# Mutations in a nanobody directed at a stage 0 sporulation protein A homolog

The target was a stage 0 sporulation protein A homolog from Eubacteriales. Its site was largely helical, with contributions from loops and strands, and combined charged side chains with aromatic and aliphatic ones.

Target sequence: MNTEILIIEDDDLVRQGIVDILELKGWNAVAAKSCSEALVRIRGEEYMLYVLDMKLPDGNGIMLCREIRRYTDNPILFLSAYDSEEFIVEGFGAGANDYVIKPFRTFEFIARIKALLRRTGMQNGKKVKKGIKSGEYELDLQKQILQKDGVRIDLTRTEYQILCSLLANAPNLVAREFLLDTIWDFNENYIDDNTLSVHMNRLRKKLTAENEQDPIETKRGVGYAWTLKAEDVYDEI

Starting nanobody (VHH) sequence: QLQLVESGGGLVQAGGSMRLSCAASRNTVGYRTGWHRQAPGKQRELVAKIVGLLTETADSVKGRFTISRDNTKNTVYLQMNSLKVEDTAVYYCAAARLRRKENYWGQGTQVTVSS

In silico complex, binder last:
């Protein structure tokens, strides 16, 4: 069964280029070139992924992002012609899951889409996810243990919760607001942005020595990403 | 609006197993989803919760109950093993985003454990 992706982009060359890339990967692409066309599609069908330009001739992508969220929590990937931090932050506030700056590298675009599609629906009913492996790191979800090259790294509950969210979404960004909404709501304790940053820094120091490359990237004003390829490990029920 | 429908309840003998299902009308990624139960004459209590990869079960059922999720079916499960008579209750599915003041409940499903 082919995965359906809605592409919302007014530039004919960019739109066709995206459609071609997606179809070469075996994904089914449906395109809209305006807000009004997109609204018809959004209200008529649910797509597995929405690729959405921030600027459209008859509106903006942030408004469409909010409209999509009325119907689905499936992922939204923004296309931005400009790396304005304010617009990117606003897009994530409206419900976006990641972004790509135009002109984009095909490899990066595909990798971000693959990661977004992985999180929307794979495998929970047939098998139990045992853990996540990424580079030197192995996360055991049942024991709630992180190992680096077979050596246990002791995490606090909050550090473990942050790490789970980052690894589950790698290499996509995890917005600060998503972490605040889900992880802190899970504990029923509200913490401000400063407290999240403190826990993140403590986690980083536990993951690597000071002169090693940090697997966690900060996107200022937006959130964090785990930069290493992550693979789910399953156990049979 | 998010709708939740529980299923899988019924009568079971003590020591037995049962799986409850909570089907959602749409994707609940980003929601804290979970199971609560209410025995006759008692207050509703949290049994298990899940958001993303994070799970937790109440101490009273720890080691016996497991919560899991299948995002392809928009369904959250409660696997209940080694059932006891005191597990008899109406079990409710809930999904919440507390910071956003969103809270949705199913209608509940009866679980009865006979000795």
């Amino acid at each position: 069964m082919n995965t359906e992706i809605l592409i919302i982009e007014d530039d004919d060359l960019v739109r066709q280029g995206i459609v071609d890339i997606l179809e070469l990967k075996g994904w089914n692409a449906v395109a809209a070139k305006s807000c009004s066309e997109a609204l018809v599609r959004i209200r008529g069908e649910e797509y597995m992924l929405y690729v959405l330009d921030m600027k459209l001739p008859d509106g903006n992508g942030i408004m469409l992002c909010r409209e999509i969220r009325r119907y689905t929590d499936n992922p939204i990937l923004f296309l931005s012609a400009y790396d304005s931090e304010e617009f990117i932050v606003e897009g994530f506030g409206a419900g976006a899951n990641d972004y790509v700056i135009k002109p984009f590298r095909t490899f990066e675009f595909i990798a971000r889409i693959k990661a977004l599609l992985r999180r929307t629906g794979m495998q929970n009913g047939k098998k139990v996810k045992k853990g996540i492996k990424s580079g030197e790191y192995e996360l055991d979800l049942q024991k709630q243990i992180l190992q680096k090259d077979g050596v246990r790294i002791d995490l606090t509950r909050t550090e473990y919760q942050i790490l789970c969210s980052l690894l589950a979404n790698a290499p996509n960004l995890v917005a600060r607001e998503f972490l605040l909404d889900t992880i802190w709501d899970f504990n029923e304790n509200y913490i401000d942005d400063n407290t999240l940053s403190v826990h993140m820094n403590r986690l980083r120091k536990k993951l690597t020595a000071e002169n090693e490359q940090d697997p966690i990237e900060t996107k200022r004003g937006v959130g964090y990403a785990w930069t290493l390829k992550a693979e789910d490990v399953y156990d049979e029920i | 609006q998010l709708q939740l429908v529980e299923s899988g309840g019924g009568l079971v003998q003590a020591g037995g197993s049962m799986r409850l299902s909570c089907a959602a009308s749409r994707n609940t990624v980003g929601y804290r989803t979970g199971w609560h139960r209410q025995a006759p004459g008692k207050q509703r209590e949290l049994v298990a919760k899940i958001v993303g990869l994070l799970t937790e079960t109440a101490d009273s059922v720890k080691g016996r109950f497991t919560i899991s999720r299948d995002n392809t079916k928009n369904t959250v499960y409660l696997q209940m093993n080694s059932l006891k008579v005191e597990d008899t209750a109406v079990y409710y599915c809930a999904a919440a985003r507390l910071r956003r003041k969103e809270n949705y409940w199913g209608q509940g499903t009866q679980v009865t454990v006979s000795s």

All structures and binding effects described here were predicted by computation, and none was measured. Residues are numbered sequentially along each chain, without an antibody numbering scheme. Each mutant was made from the running best, initially the starting nanobody, and compared with it.

## V29K/L53M

Binder V29 in CDR1 grazed target R119, while binder L53 in CDR2 rested against target K129, L141 and A168. Predicted affinity decreased, and the pair was dropped.

The pose shifted, with K29 brushing target N169 and M53 contacting target I132, L141, C164 and A168. Methionine still found nonpolar partners, so these contacts did not explain the loss or assign it to either mutation.

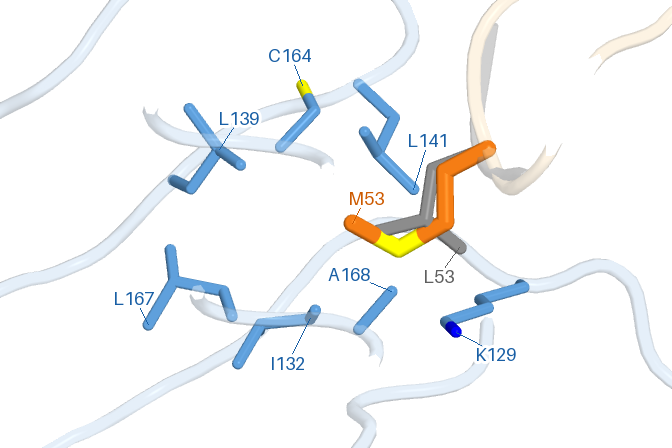
L53M near target I132, L141, C164 and A168, with the old binder laid onto the new pose (old side chain gray, new orange, target residues blue). Each close-up shows one of several predicted models, with close polar atoms joined by dashes; only those that persist from model to model count as bonds in the text.

## R32L/R99I

In CDR1, R32 lay against target F186 and formed a salt bridge with target E188. In CDR3, R99 paired with target E177 and D181, touched L180 and hydrogen-bonded to D185 through its own backbone. The double mutation was predicted to be severely damaging and was discarded.

No reliable pose emerged. Removing two arginines from an acidic surface probably sacrificed polar interactions that aliphatic side chains could not replace.

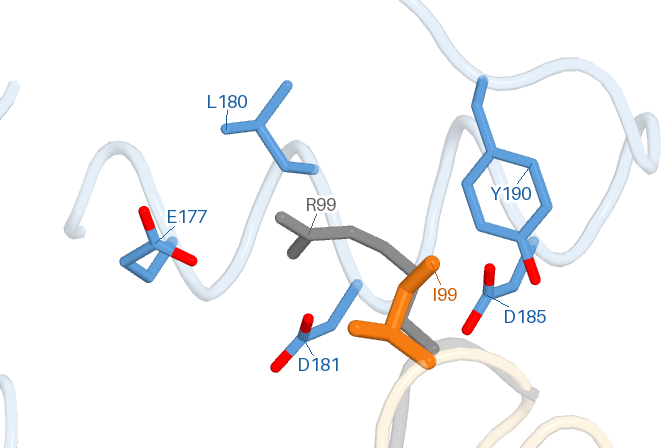
R99I laid onto the earlier pose, near target E177, L180, D181 and D185.

## V29Y/K49M

Binder V29 had only marginal contact with target R119. K49 in CDR2 leaned on target F186 and hydrogen-bonded to its backbone, although it sat near the like charge of target R157. By the model, this mutant was far less likely to bind, and the running best stood.

The complex could not be modelled with confidence. The lysine's hydrogen bond may have been worth more than relief from repulsion, but the bulky tyrosine could also have been responsible.

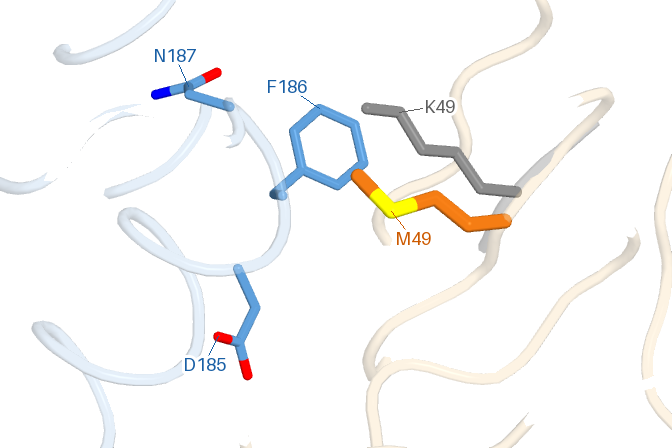
K49M beside target D185, F186 and N187.

## G30F

G30 in CDR1 lay just within reach of target F178 and T182. With phenylalanine there, predicted affinity decreased sharply, and the mutant was not kept.

Its placement was uncertain. In this sequence background, the loop may have been unable to accommodate a large ring in place of flexible glycine.

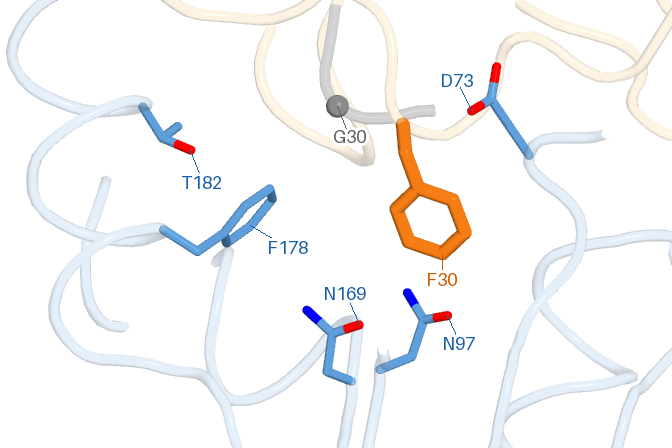
G30F with target D73, N97, N169, F178 and T182.

## L98R/R99V

L98 in CDR3 contacted target D185, to which the backbones of both L98 and R99 were hydrogen-bonded. Binder R99 also formed salt bridges with target E177 and D181. The pair was predicted to be damaging and was set aside.

No dependable structure was obtained. Moving the positive charge one residue along the loop apparently did not compensate for the two original side chains.

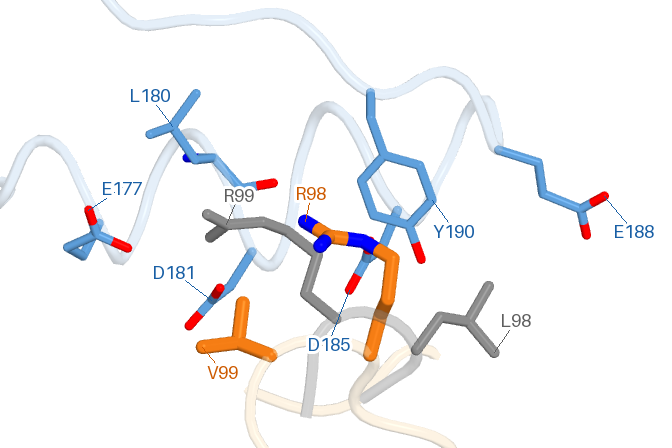
L98R/R99V laid onto the earlier pose, near target E177, D181, D185 and E188.

## L98Y

This mutation changed only binder L98, which sat against target D185. The model found the mutant much less likely to bind, leaving the starting nanobody as the running best.

New contacts could not be assigned reliably. A rigid aromatic ring may have disturbed the close approach that allowed the CDR3 backbone to bond to target D185.

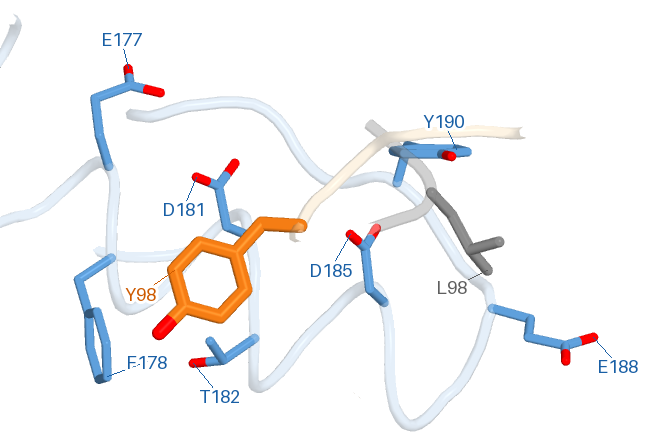
L98Y laid onto the earlier pose, near target D181, T182, D185 and E188.

## R99H

Histidine replaced binder R99, the salt-bridge partner of target E177 and D181. Predicted affinity increased, and R99H was carried forward.

H99 nestled against target D181, W184 and D185, keeping the backbone hydrogen bond to D185 and adding one from its side chain. Elsewhere, binder R69 gained a backbone hydrogen bond with target M122, while binder V51 lost contact with target T182 and binder R100 lost its salt bridge to target D181. A compact ring able both to pack and to hydrogen-bond seemed to outweigh the lost charge pairs.

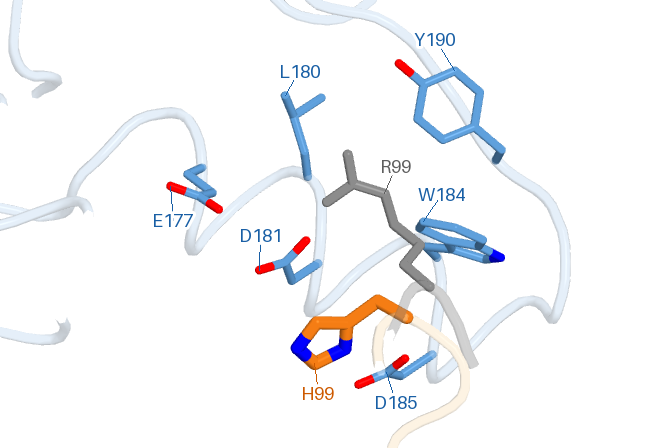
R99H among target E177, D181, W184 and D185.

## E56F

E56 in CDR2 formed a salt bridge with target R157 and lay against target F186. Its replacement was predicted to be highly damaging and was rejected.

The model settled on no clear pose. Phenylalanine could not pair with target R157, and removing the carboxylate may also have left the repulsion between that arginine and binder K49 unbalanced.

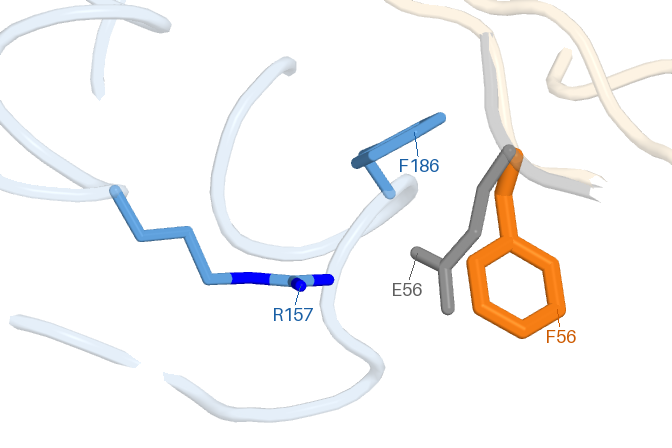
E56F laid onto the earlier pose, beside target R157 and F186.

## G30Y/R32N

In the running best, binder G30 skimmed target D185. Binder R32 contacted target D185 and E188, bonding to the backbone of the former and pairing with the charge of the latter. A large decrease in predicted affinity followed, and neither mutation was retained.

In a shifted pose, Y30 lay against target R119 and hydrogen-bonded to it, but N32 had no stable partner. Binder R100 gained a salt bridge to target E177, and binder R69 lost its backbone bonds to target M122 and Q123. Losing the reach and charge of R32 was a plausible cause, although that change was not tested alone.

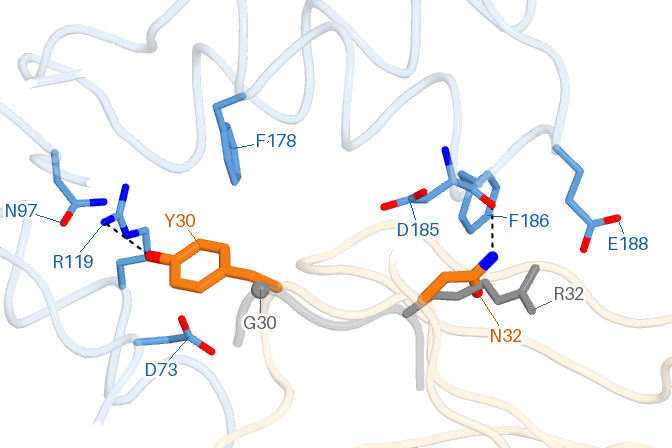
G30Y/R32N with target R119, D185, F186 and E188.

## H99Y

Binder H99 touched target D181, W184 and D185 and hydrogen-bonded to D185. Tyrosine made binding far less likely, by the model, so histidine stayed.

No trustworthy pose was found. Aromatic character alone appeared insufficient, perhaps because the longer tyrosine could not place its polar group where the imidazole had bonded.

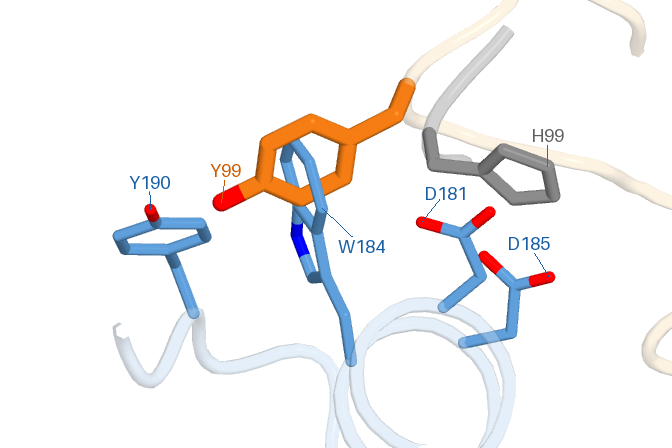
H99Y laid onto the earlier pose, near target D181, W184, D185 and Y190.

## G30F/V51H

Binder G30 made only glancing contact with target D185, and V51 in CDR2 rested on target F186. Together the mutations were predicted to be advantageous, and both joined R99H in the running best.

F30 fitted against target D73, R119 and F178, while H51 reached target T182 as well as F186. Binder R32 regained contact with target F186, and binder R69 lost its backbone bonds to target M122 and Q123. Broader packing probably accounted for the gain. Since G30F alone had been strongly disfavored in the starting nanobody, its fit presumably depended on V51H, R99H or both.

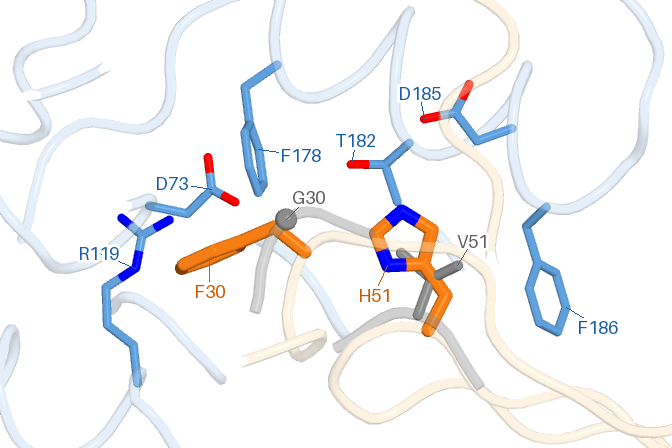
G30F/V51H among target D73, R119, F178, T182 and F186.

## L98R

Binder L98 now lay against target D185 and E188, with its backbone still bonded to D185. Despite those acidic neighbors, arginine greatly decreased predicted affinity and was not adopted.

R98 instead contacted target D73, F178 and T182, hydrogen-bonding to T182. Binder F30 exchanged target F178 for N74 and P75, binder R32 lost its hold on target D185, and binder R26 gained a salt bridge to target E46. The arginine seemed to compete with F30 for space while loosening the contacts around target D185.

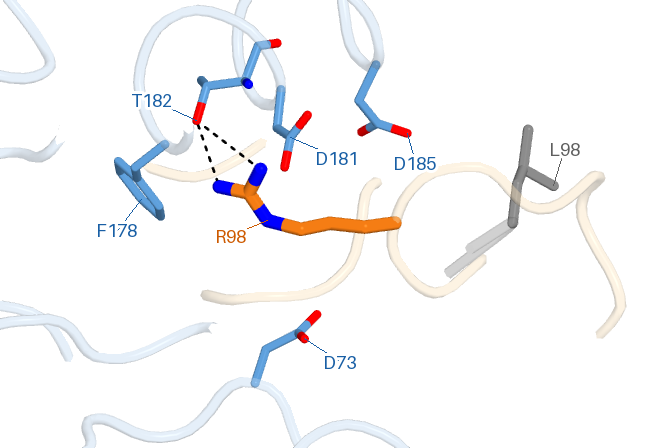
L98R near target D73, F178, T182 and D185, with the old binder laid onto the new pose.

## H51L/T57Y

In CDR2, H51 touched target T182 and F186, whereas T57 had no persistent target contact. This mutant was more likely to bind, by the model, and became the running best.

L51 kept the same partners, Y57 likewise made no lasting contact, and binder R32 lost its packing against target D185. Leucine may have suited the nonpolar ring of target F186 better, but the contacts did not explain the gain, and an indirect effect of Y57 remained possible.

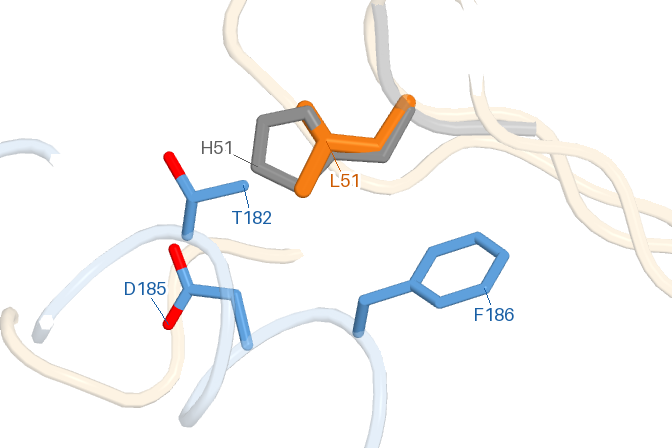
H51L beside target T182, D185 and F186.

## H99L

Binder H99 was by now hydrogen-bonded to both target D181 and D185, and also lay against target W184. Leucine was predicted to be strongly damaging, and the running best was unchanged.

L99 still touched target D181 and W184 but made none of the hydrogen bonds, and binder framework residue N71 lost its contacts with target T120. Packing alone was apparently inadequate at this position.

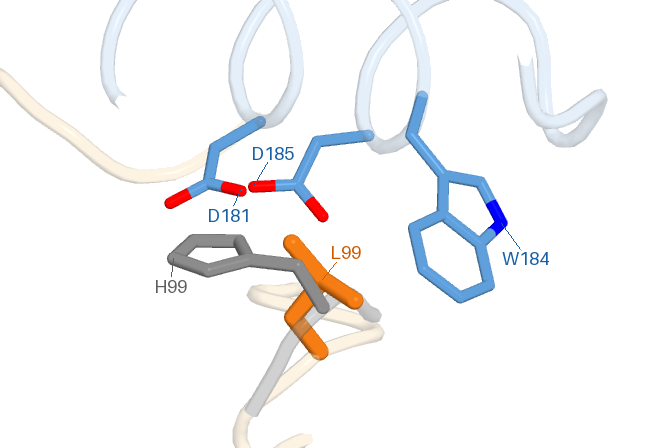
H99L with target D181, W184 and D185.

## G30F/V51L/T57Y/R99H

The best design overall carried these four mutations. By the model, it was far more likely to bind than the starting nanobody, and its interface was predicted with confidence.

Final nanobody sequence: QLQLVESGGGLVQAGGSMRLSCAASRNTVFYRTGWHRQAPGKQRELVAKILGLLTEYADSVKGRFTISRDNTKNTVYLQMNSLKVEDTAVYYCAAARLHRKENYWGQGTQVTVSS

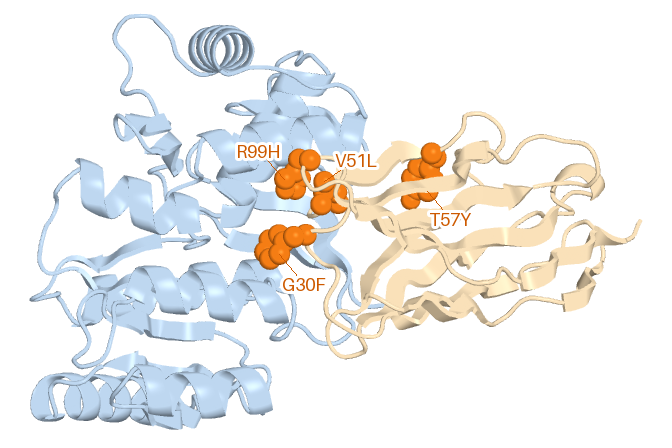
The whole final complex, with the target pale blue, the binder pale orange and side chains that differ from the start as orange spheres.

The predictions favored a binder that engaged target D181–E188 with all three CDRs. In CDR3, they preferred leucine at 98 and histidine at 99, both with backbones bonded to target D185, and with the imidazole supplying further hydrogen bonds. In CDR1, they favored arginine at 32 opposite target E188, and phenylalanine at 30 against target D73, R119 and F178, although that ring was accepted only alongside changes at 51 and 99.

In CDR2, the favored design surrounded target F186 with K49, L51, L54 and E56, the lysine bonding to its backbone and the glutamate pairing with target R157. Binder L53 covered the nonpolar patch at target L141 and A168.

The predictions disfavored tyrosine or arginine at binder position 98, tyrosine or leucine at 99, and phenylalanine at 56. Replacing binder V29, R32, K49 or L53 was also disfavored, though that evidence came only from double mutants.